# Tuning a minibinder against a Streptomyces EF-hand protein

The target was an EF-hand domain-containing protein from Streptomyces.

Target sequence: MNATQVDQAFSIIDANKNGTVTLAEITSALEDRQIDVDAGSLDTAFRELDKDGDGRLTHAEFSGFQMEPYKSSVGTTLAKLLA

Starting minibinder: SLERLEAIKRELERILRRYARTKPIEELVEIVKRYVESLGFRARVYGPYVDKRTGDSSYLIEARHPDGYRILTWLETRGGDTYFKIFARILPPQ

A model of the two together, with the target as the first chain:
């Protein structure tokens, strides 16, 4: 995803507009749109991007899906939210 | 078949509603895992994911079956109670 796509995907996932996204919110957004995600890849990416280990990604942390290794793995899946 | 998958989802919901108020989340994770494995699913457990502000925990359980069924079970605590959401799908052919 590029920066514009990250902003759009974050907005879709953060439906309550609380400024962070949880793994549950990411999973729910994908599953509601019938988009398959490899749970292992998502778990790995979430844990590595959640730098404070607080169970939530800020927008800044979520922007890590612009960079490898997350861009080509989970980032490609998250881009499908924008289709 | 879709009918079988829906029956499995309903049984998981019934099990979780029965125990969510009385059993710790780690025990519920094991109950879900054992149930789906008894039906031929391969289950992977992800978590705990811990909200450091509240101390709440959550888990994701991914279950895949050779017949193409995929079940995701999300479990999380809020204030000592456990909540769940279940997604069940038949995956497209490879």
């Amino acid at each position: 995803m590029n920066a514009t796509q990250v902003d759009q995907a974050f907005s879709i996932i953060d439906a309550n507009k609380n400024g962070t996204v949880t793994l549950a919110e990411i999973t729910s957004a994908l599953e509601d749109r019938q988009i398959d995600v490899d749970a292992g890849s998502l778990d790995t990416a979430f844990r590595e991007l959640d730098k404070d280990g607080d169970g939530r990604l800020t927008h800044a942390e979520f922007s890590g899906f612009q960079m490898e290794p997350y861009k080509s793995s989970v980032g490609t899946t998250l881009a499908k939210l924008l289709a | 078949s879709l009918e079988r998958l829906e029956a499995i989802k309903r049984e998981l919901e019934r099990i979780l509603r029965r125990y969510a108020r009385t059993k710790p989340i780690e025990e519920l994770v094991e109950i879900v895992k054992r149930y789906v494995e008894s039906l031929g699913f391969r289950a992977r457990v992800y978590g705990p994911y811990v909200d450091k502000r509240t101390g709440d925990s959550s888990y994701l359980i991914e279950a895949r079956h050779p017949d193409g069924y995929r079940i995701l079970t999300w479990l999380e605590t809020r204030g000592g109670d456990t909540y769940f959401k279940i997604f069940a799908r038949i995956l497209p052919p490879q």

All structures and outcomes here were predicted by a computer model, and none was tested experimentally.

## The central sheet and its edges

The first candidate combined L60Y and R70M. The binder's Leu60, on strand 3, only grazed the target's Thr27 and Ala39, while Arg70, on strand 4, formed salt bridges with the target's Glu31 and Asp36. The pair scored below the starting design. Tyr60 packed against Thr27 and Ala39, but Met70 hardly reached the acids. Losing the charge pairing was a plausible cost, though either mutation could have been responsible.

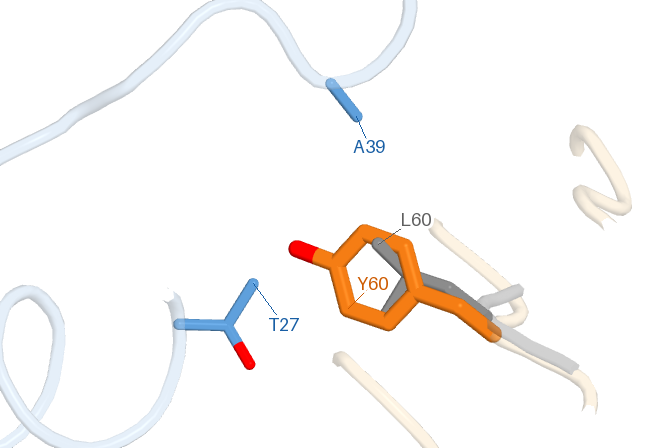
L60Y beside the target's Thr27 and Ala39, with the old side chain in gray, the new one in orange and target residues in blue. The close-ups each come from a single predicted structure, whose polar contacts are dashed; the description keeps to bonds found in a majority of the models.

R89Y replaced a strand 5 arginine that paired with the target's Glu31 and rested against its Gln34. By the model, this candidate was far less likely to bind. It could not be placed on the target with confidence, suggesting that a neutral ring was a poor substitute for a flexible, positive side chain at this acidic patch.

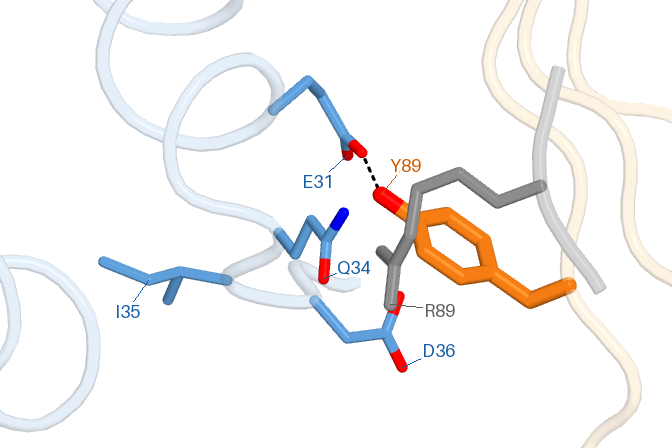
R89Y with the target's Glu31, Gln34, Ile35 and Asp36.

On strand 1, Y46F removed the hydroxyl from a tyrosine that lay against the target's Ala39, Gly40 and Asp43 and hydrogen-bonded to the Gly40 backbone. It scored above the start and became the working design. Phe46 kept the packing without the hydrogen bond. Nearby, the binder's Arg44 gained a salt bridge to the target's Asp38, and its Arg64 a hydrogen bond to the target's Val37 backbone. The ring seemed to be the useful part, perhaps settling better without a hydroxyl to accommodate.

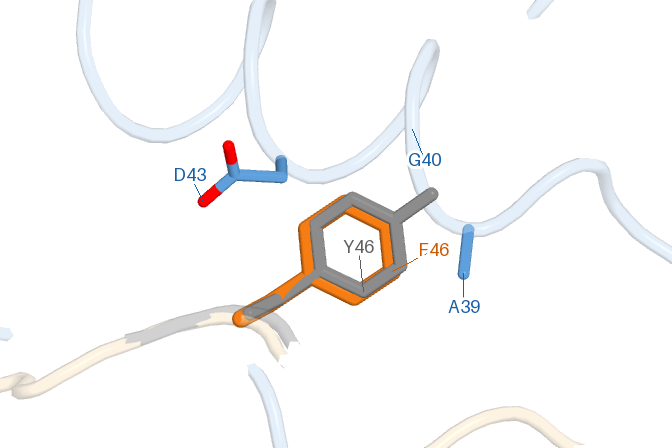
Y46F with the target's Ala39, Gly40 and Asp43.

L72M and F87T came next. The binder's Leu72, on strand 4, leaned on the target's Glu31, and Phe87, on strand 5, covered Ser28 and Glu31. The result was inferior by the score, so the working design stood. Both replacements made only glancing contact, and although the binder's Trp74 found a hydrogen bond to the target's Thr27, its Leu91 came away from Asp36. Thinner packing over this target helix probably contributed.

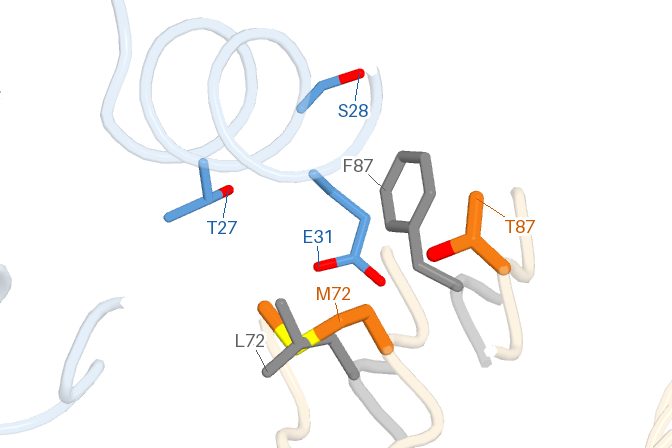
F87T and L72M with the target's Thr27, Ser28 and Glu31.

Another candidate carried F46N, D51G and F87A. These removed the binder's ring over the target's Ala39, Gly40 and Asp43, its strand 2 salt bridge to Arg56, and its ring over Ser28 and Glu31. It scored far below the working design, and no reliable complex emerged. Stripping widely separated contacts at once may have left too little to hold the binder, but the blame could not be divided.

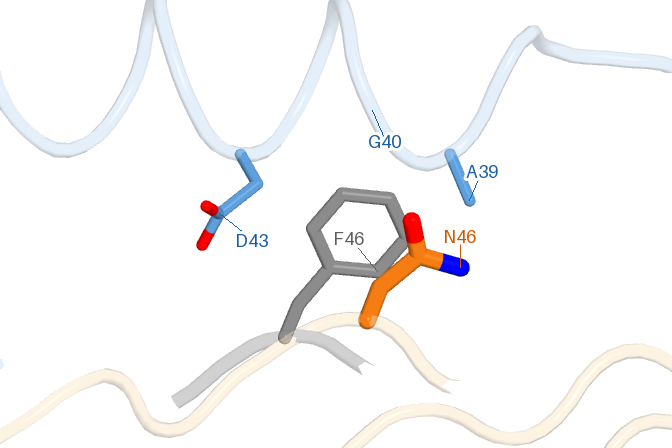
F46N with the target's Ala39, Gly40 and Asp43.

## Strand 3 and the periphery

L60I changed only the branching of the binder leucine that brushed the target's Thr27 and Ala39. The model judged it less likely to bind. Ile60 packed on the target's Leu23 instead, and several neighbors gained contacts, while the binder's Arg89 lost a hydrogen bond to the target's Gln34 backbone. These shifts did not clearly explain the drop.

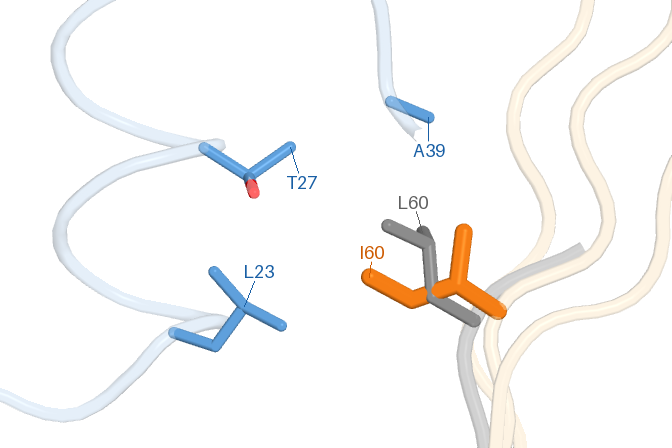
L60I with the target's Leu23, Thr27 and Ala39.

T22S altered a binder loop residue with no lasting contact with the target. The score was essentially unchanged, and the mutation was not kept. Serine stayed clear of the target too, so the missing methyl group apparently mattered little.

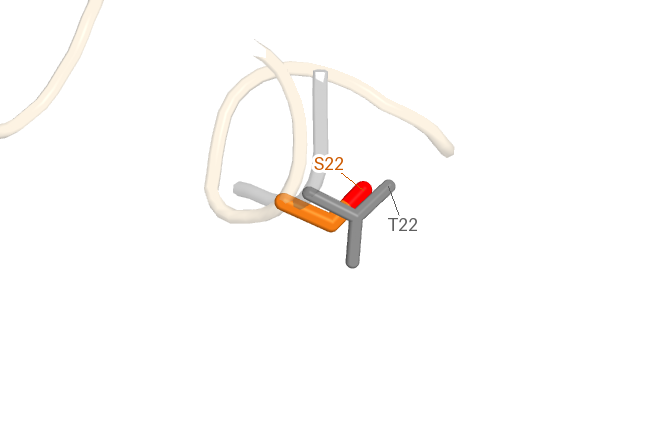
T22S, with no target residue close enough to show.

L60Y then returned alone, again replacing the light touch of the binder's Leu60 on the target's Thr27 and Ala39. It scored below the working design. Tyr60 both packed on Thr27 and hydrogen-bonded to it, so added contact was no guarantee of a better prediction. With isoleucine also losing, leucine's particular shape may simply have fitted this spot best of those tried.

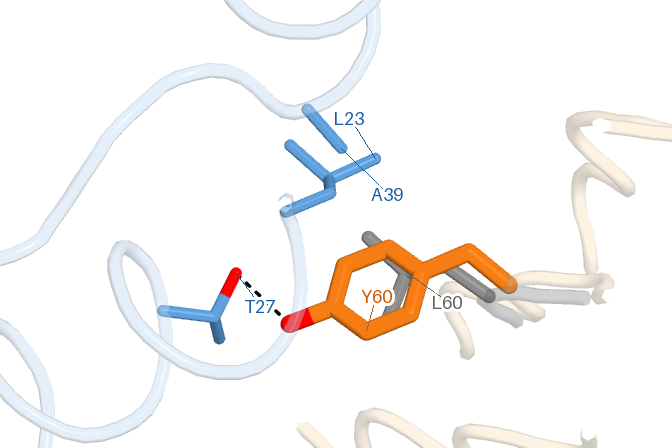
L60Y with the target's Leu23, Thr27 and Ala39.

R64Q was paired with F87M. The binder's Arg64, on strand 3, bridged to the target's Asp36 and hydrogen-bonded to its Val37 backbone, while Phe87 lay over Ser28 and Glu31. By the score, this candidate was inferior. Gln64 held no stable contact, and Met87 retained only Glu31. The binder's Arg89 picked up a salt bridge to Asp36, but its Glu62 and Leu91 lost contacts. The missing charge, the missing ring or both could have accounted for the decline.

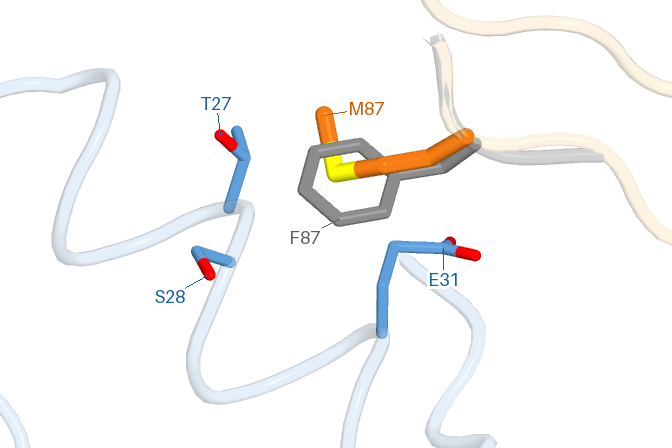
F87M with the target's Thr27, Ser28 and Glu31.

R78K swapped one positive residue for another at a strand 4 position that did not engage the target. It scored about level with the working design, which was retained. Lysine made no regular contact either, as might be expected of a conservative swap outside the interface.

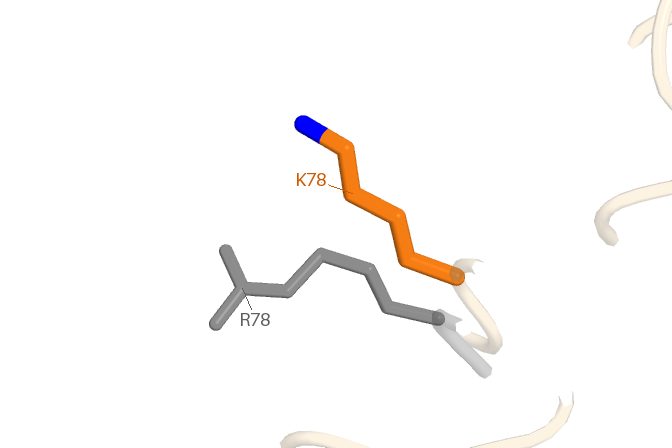
R78K, with no target residue near enough to draw.

## The binder's loops and the target's acidic surface

K52F, E62D and R70Q arrived together. The binder's Lys52, in a loop, hydrogen-bonded to the backbone of the target's Asp52 and lay along Gly53 and Asp54. Glu62, on strand 3, packed on the target's Ala39 and bonded to its backbone, despite the like charge of Asp38 nearby. Arg70 paired with the target's Glu31 and Asp36. Binding became far less likely, by the model, which found no convincing arrangement for the complex. Removing positive charges that faced acidic regions may have hurt, as may shortening the side chain at 62.

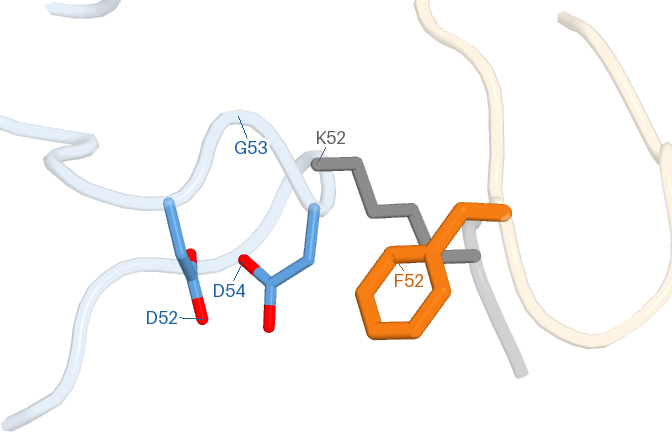
K52F, with the variant overlaid on the earlier design's pose, beside the target's Asp52, Gly53 and Asp54.

G47S was then combined with L60I. The binder's Gly47, in a loop, just skimmed the target's Arg47, as Leu60 did Thr27 and Ala39. This candidate scored far below the working design. Ser47 made a backbone hydrogen bond to Arg47, and Ile60 again met Leu23. Despite some gains elsewhere, the binder's Arg44 and Asp51 lost their salt bridges, and Lys52 its bond to the target's Asp52. Since L60I alone had cost less, serine probably added to the damage, perhaps by restricting a loop that relied on glycine's flexibility.

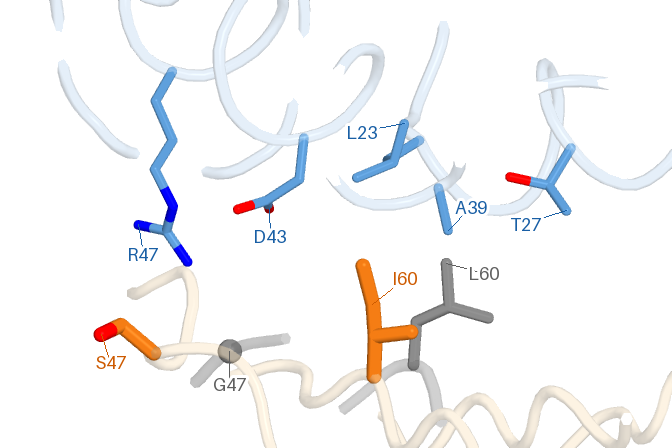
L60I and G47S with the target's Leu23, Thr27, Ala39, Asp43 and Arg47.

In the next candidate, W74I replaced a strand 4 tryptophan resting on the target's Leu23 and Ala24, and I90R changed a strand 5 residue with no persistent target contact. The model rated it about as likely to bind as the working design, and neither mutation was adopted. Ile74 packed on Ala24 and Thr27, while Arg90 stayed out of contact. The binder's Lys85 gained a salt bridge to the target's Asp32, but Arg64 and Arg89 lost hydrogen bonds to the target backbone. The large ring appeared dispensable.

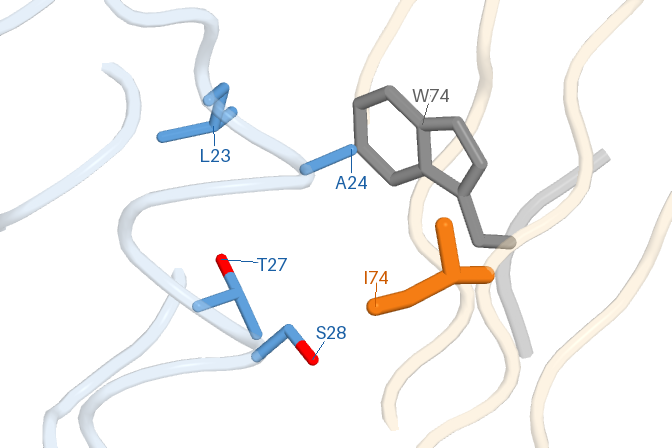
W74I with the target's Leu23, Ala24, Thr27 and Ser28.

D51N, F87L and R89L changed the binder's salt-bridge partners for the target's Arg56 and Glu31, along with the ring covering Ser28 and Glu31. Arg89 had also packed on the target's Gln34 and bonded to its backbone. The combination was far inferior by the score and yielded no trustworthy binding geometry. That fitted the earlier result with R89Y, although the other mutations may have shared the cost.

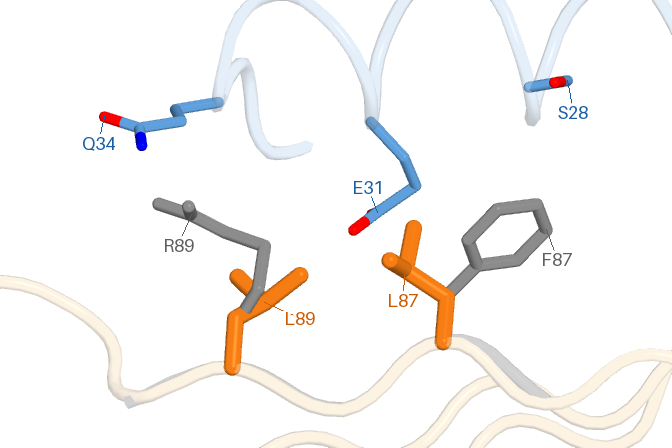
R89L and F87L, with the variant overlaid on the earlier design's pose, beside the target's Ser28, Glu31 and Gln34.

K52Y and L72I replaced the binder lysine lying along the target's Asp52 to Asp54 loop and the leucine against its Glu31. They scored below the working design. Tyr52 touched only Asp54, giving up the backbone hydrogen bond, and Ile72 made scant contact with Thr27 and Glu31. A looser fit at either site could have explained the result.

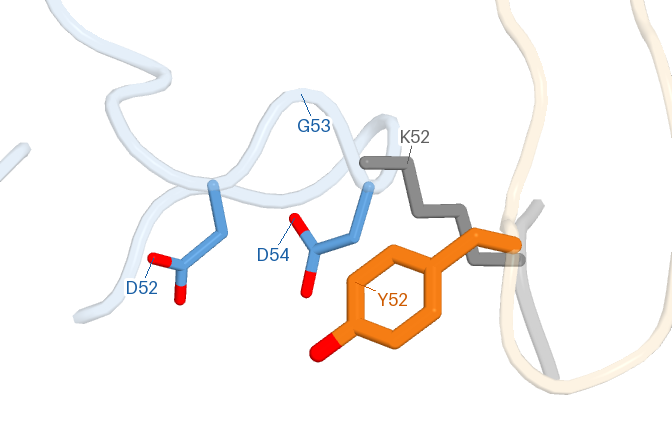
K52Y with the target's Asp52, Gly53 and Asp54.

## Strand 4 and the supporting helices

A20I, R70K and W74I formed another candidate. The binder's Ala20, in helix 1, had no regular target contact, Arg70 bridged the target's Glu31 and Asp36, and Trp74 sat on Leu23 and Ala24. This set was superior by the score and became the working design. Ile20 remained off the interface, Lys70 preserved the salt bridges, and Ile74 packed on the target's Thr27. The binder's Leu60 now packed on Leu23 and its Leu72 on Thr27, while Lys52 gained a backbone-to-backbone hydrogen bond with the target's Asp54. A smaller residue at 74 may have let the sheet settle closer, but W74I had appeared in a neutral candidate before, and no single mutation could be credited.

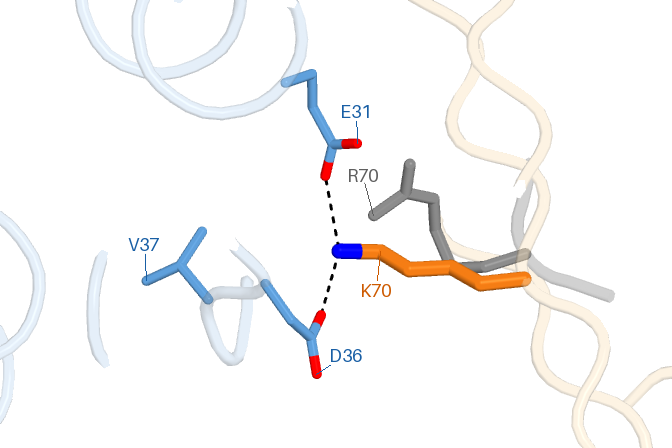
R70K with the target's Glu31, Asp36 and Val37.

V29A trimmed a binder residue in helix 2 that did not engage the target, and the accompanying S58A changed a strand 3 serine at the fringe of the target's Ala24. The pair scored above the working design and was kept. Neither alanine held a target contact, though the binder's Glu76 now packed on Ala24. The contacts explained little of the gain, which may have been indirect.

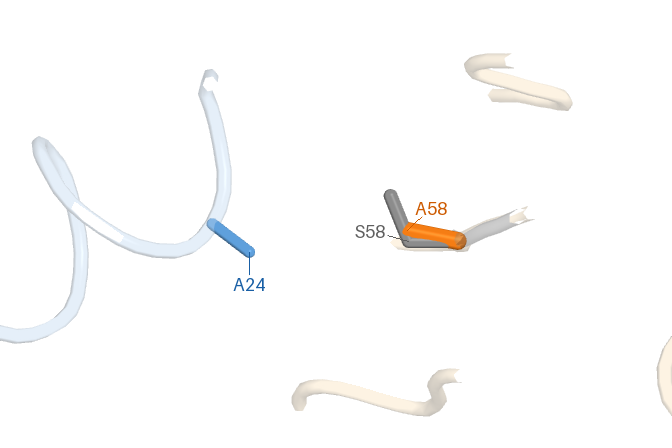
S58A with the target's Ala24.

## The complete interface

That candidate was the best overall, carrying A20I, V29A, Y46F, S58A, R70K and W74I. It scored far above the start, and its interface was predicted with confidence.

Final minibinder: SLERLEAIKRELERILRRYIRTKPIEELAEIVKRYVESLGFRARVFGPYVDKRTGDSAYLIEARHPDGYKILTILETRGGDTYFKIFARILPPQ

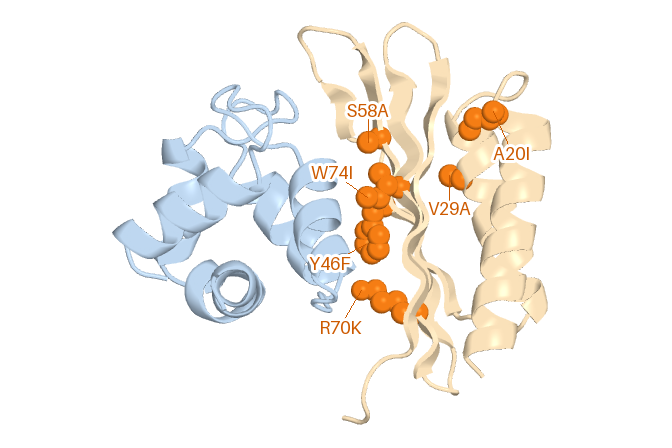
The whole final complex, with the target in pale blue, the binder in pale orange and side chains that differ from the start as orange spheres.

The predictions favored positive side chains facing the target's acids. Binder Arg89, Lys70 and Arg64 gathered around the target's Glu31 and Asp36, with Lys85 meeting Asp32 and Arg44 meeting Asp38. Arg89 had the clearest support from a single mutation, while position 70 accommodated arginine or lysine. Further along the interface, binder Asp51 paired with the target's Arg56, Lys52 followed the Gly53 and Asp54 loop, and Tyr49 lay against Leu23, Asp43 and Arg47.

For packing, the model preferred phenylalanine at binder position 46, over the target's Ala39, Gly40 and Asp43, and leucine at 60, against Leu23 and Thr27. Binder Leu72, Ile74 and Phe87 covered the target helix from Thr27 to Asp32. Every candidate that changed Leu72 or Phe87 scored lower, though always alongside other mutations.

The predictions argued against neutralizing the binder's salt bridges, shrinking its rings at 46 and 87, putting tyrosine or isoleucine at 60, and probably replacing its Gly47. An extra contact in one place was not enough on its own, and the favored designs kept charge pairing and packing intact together.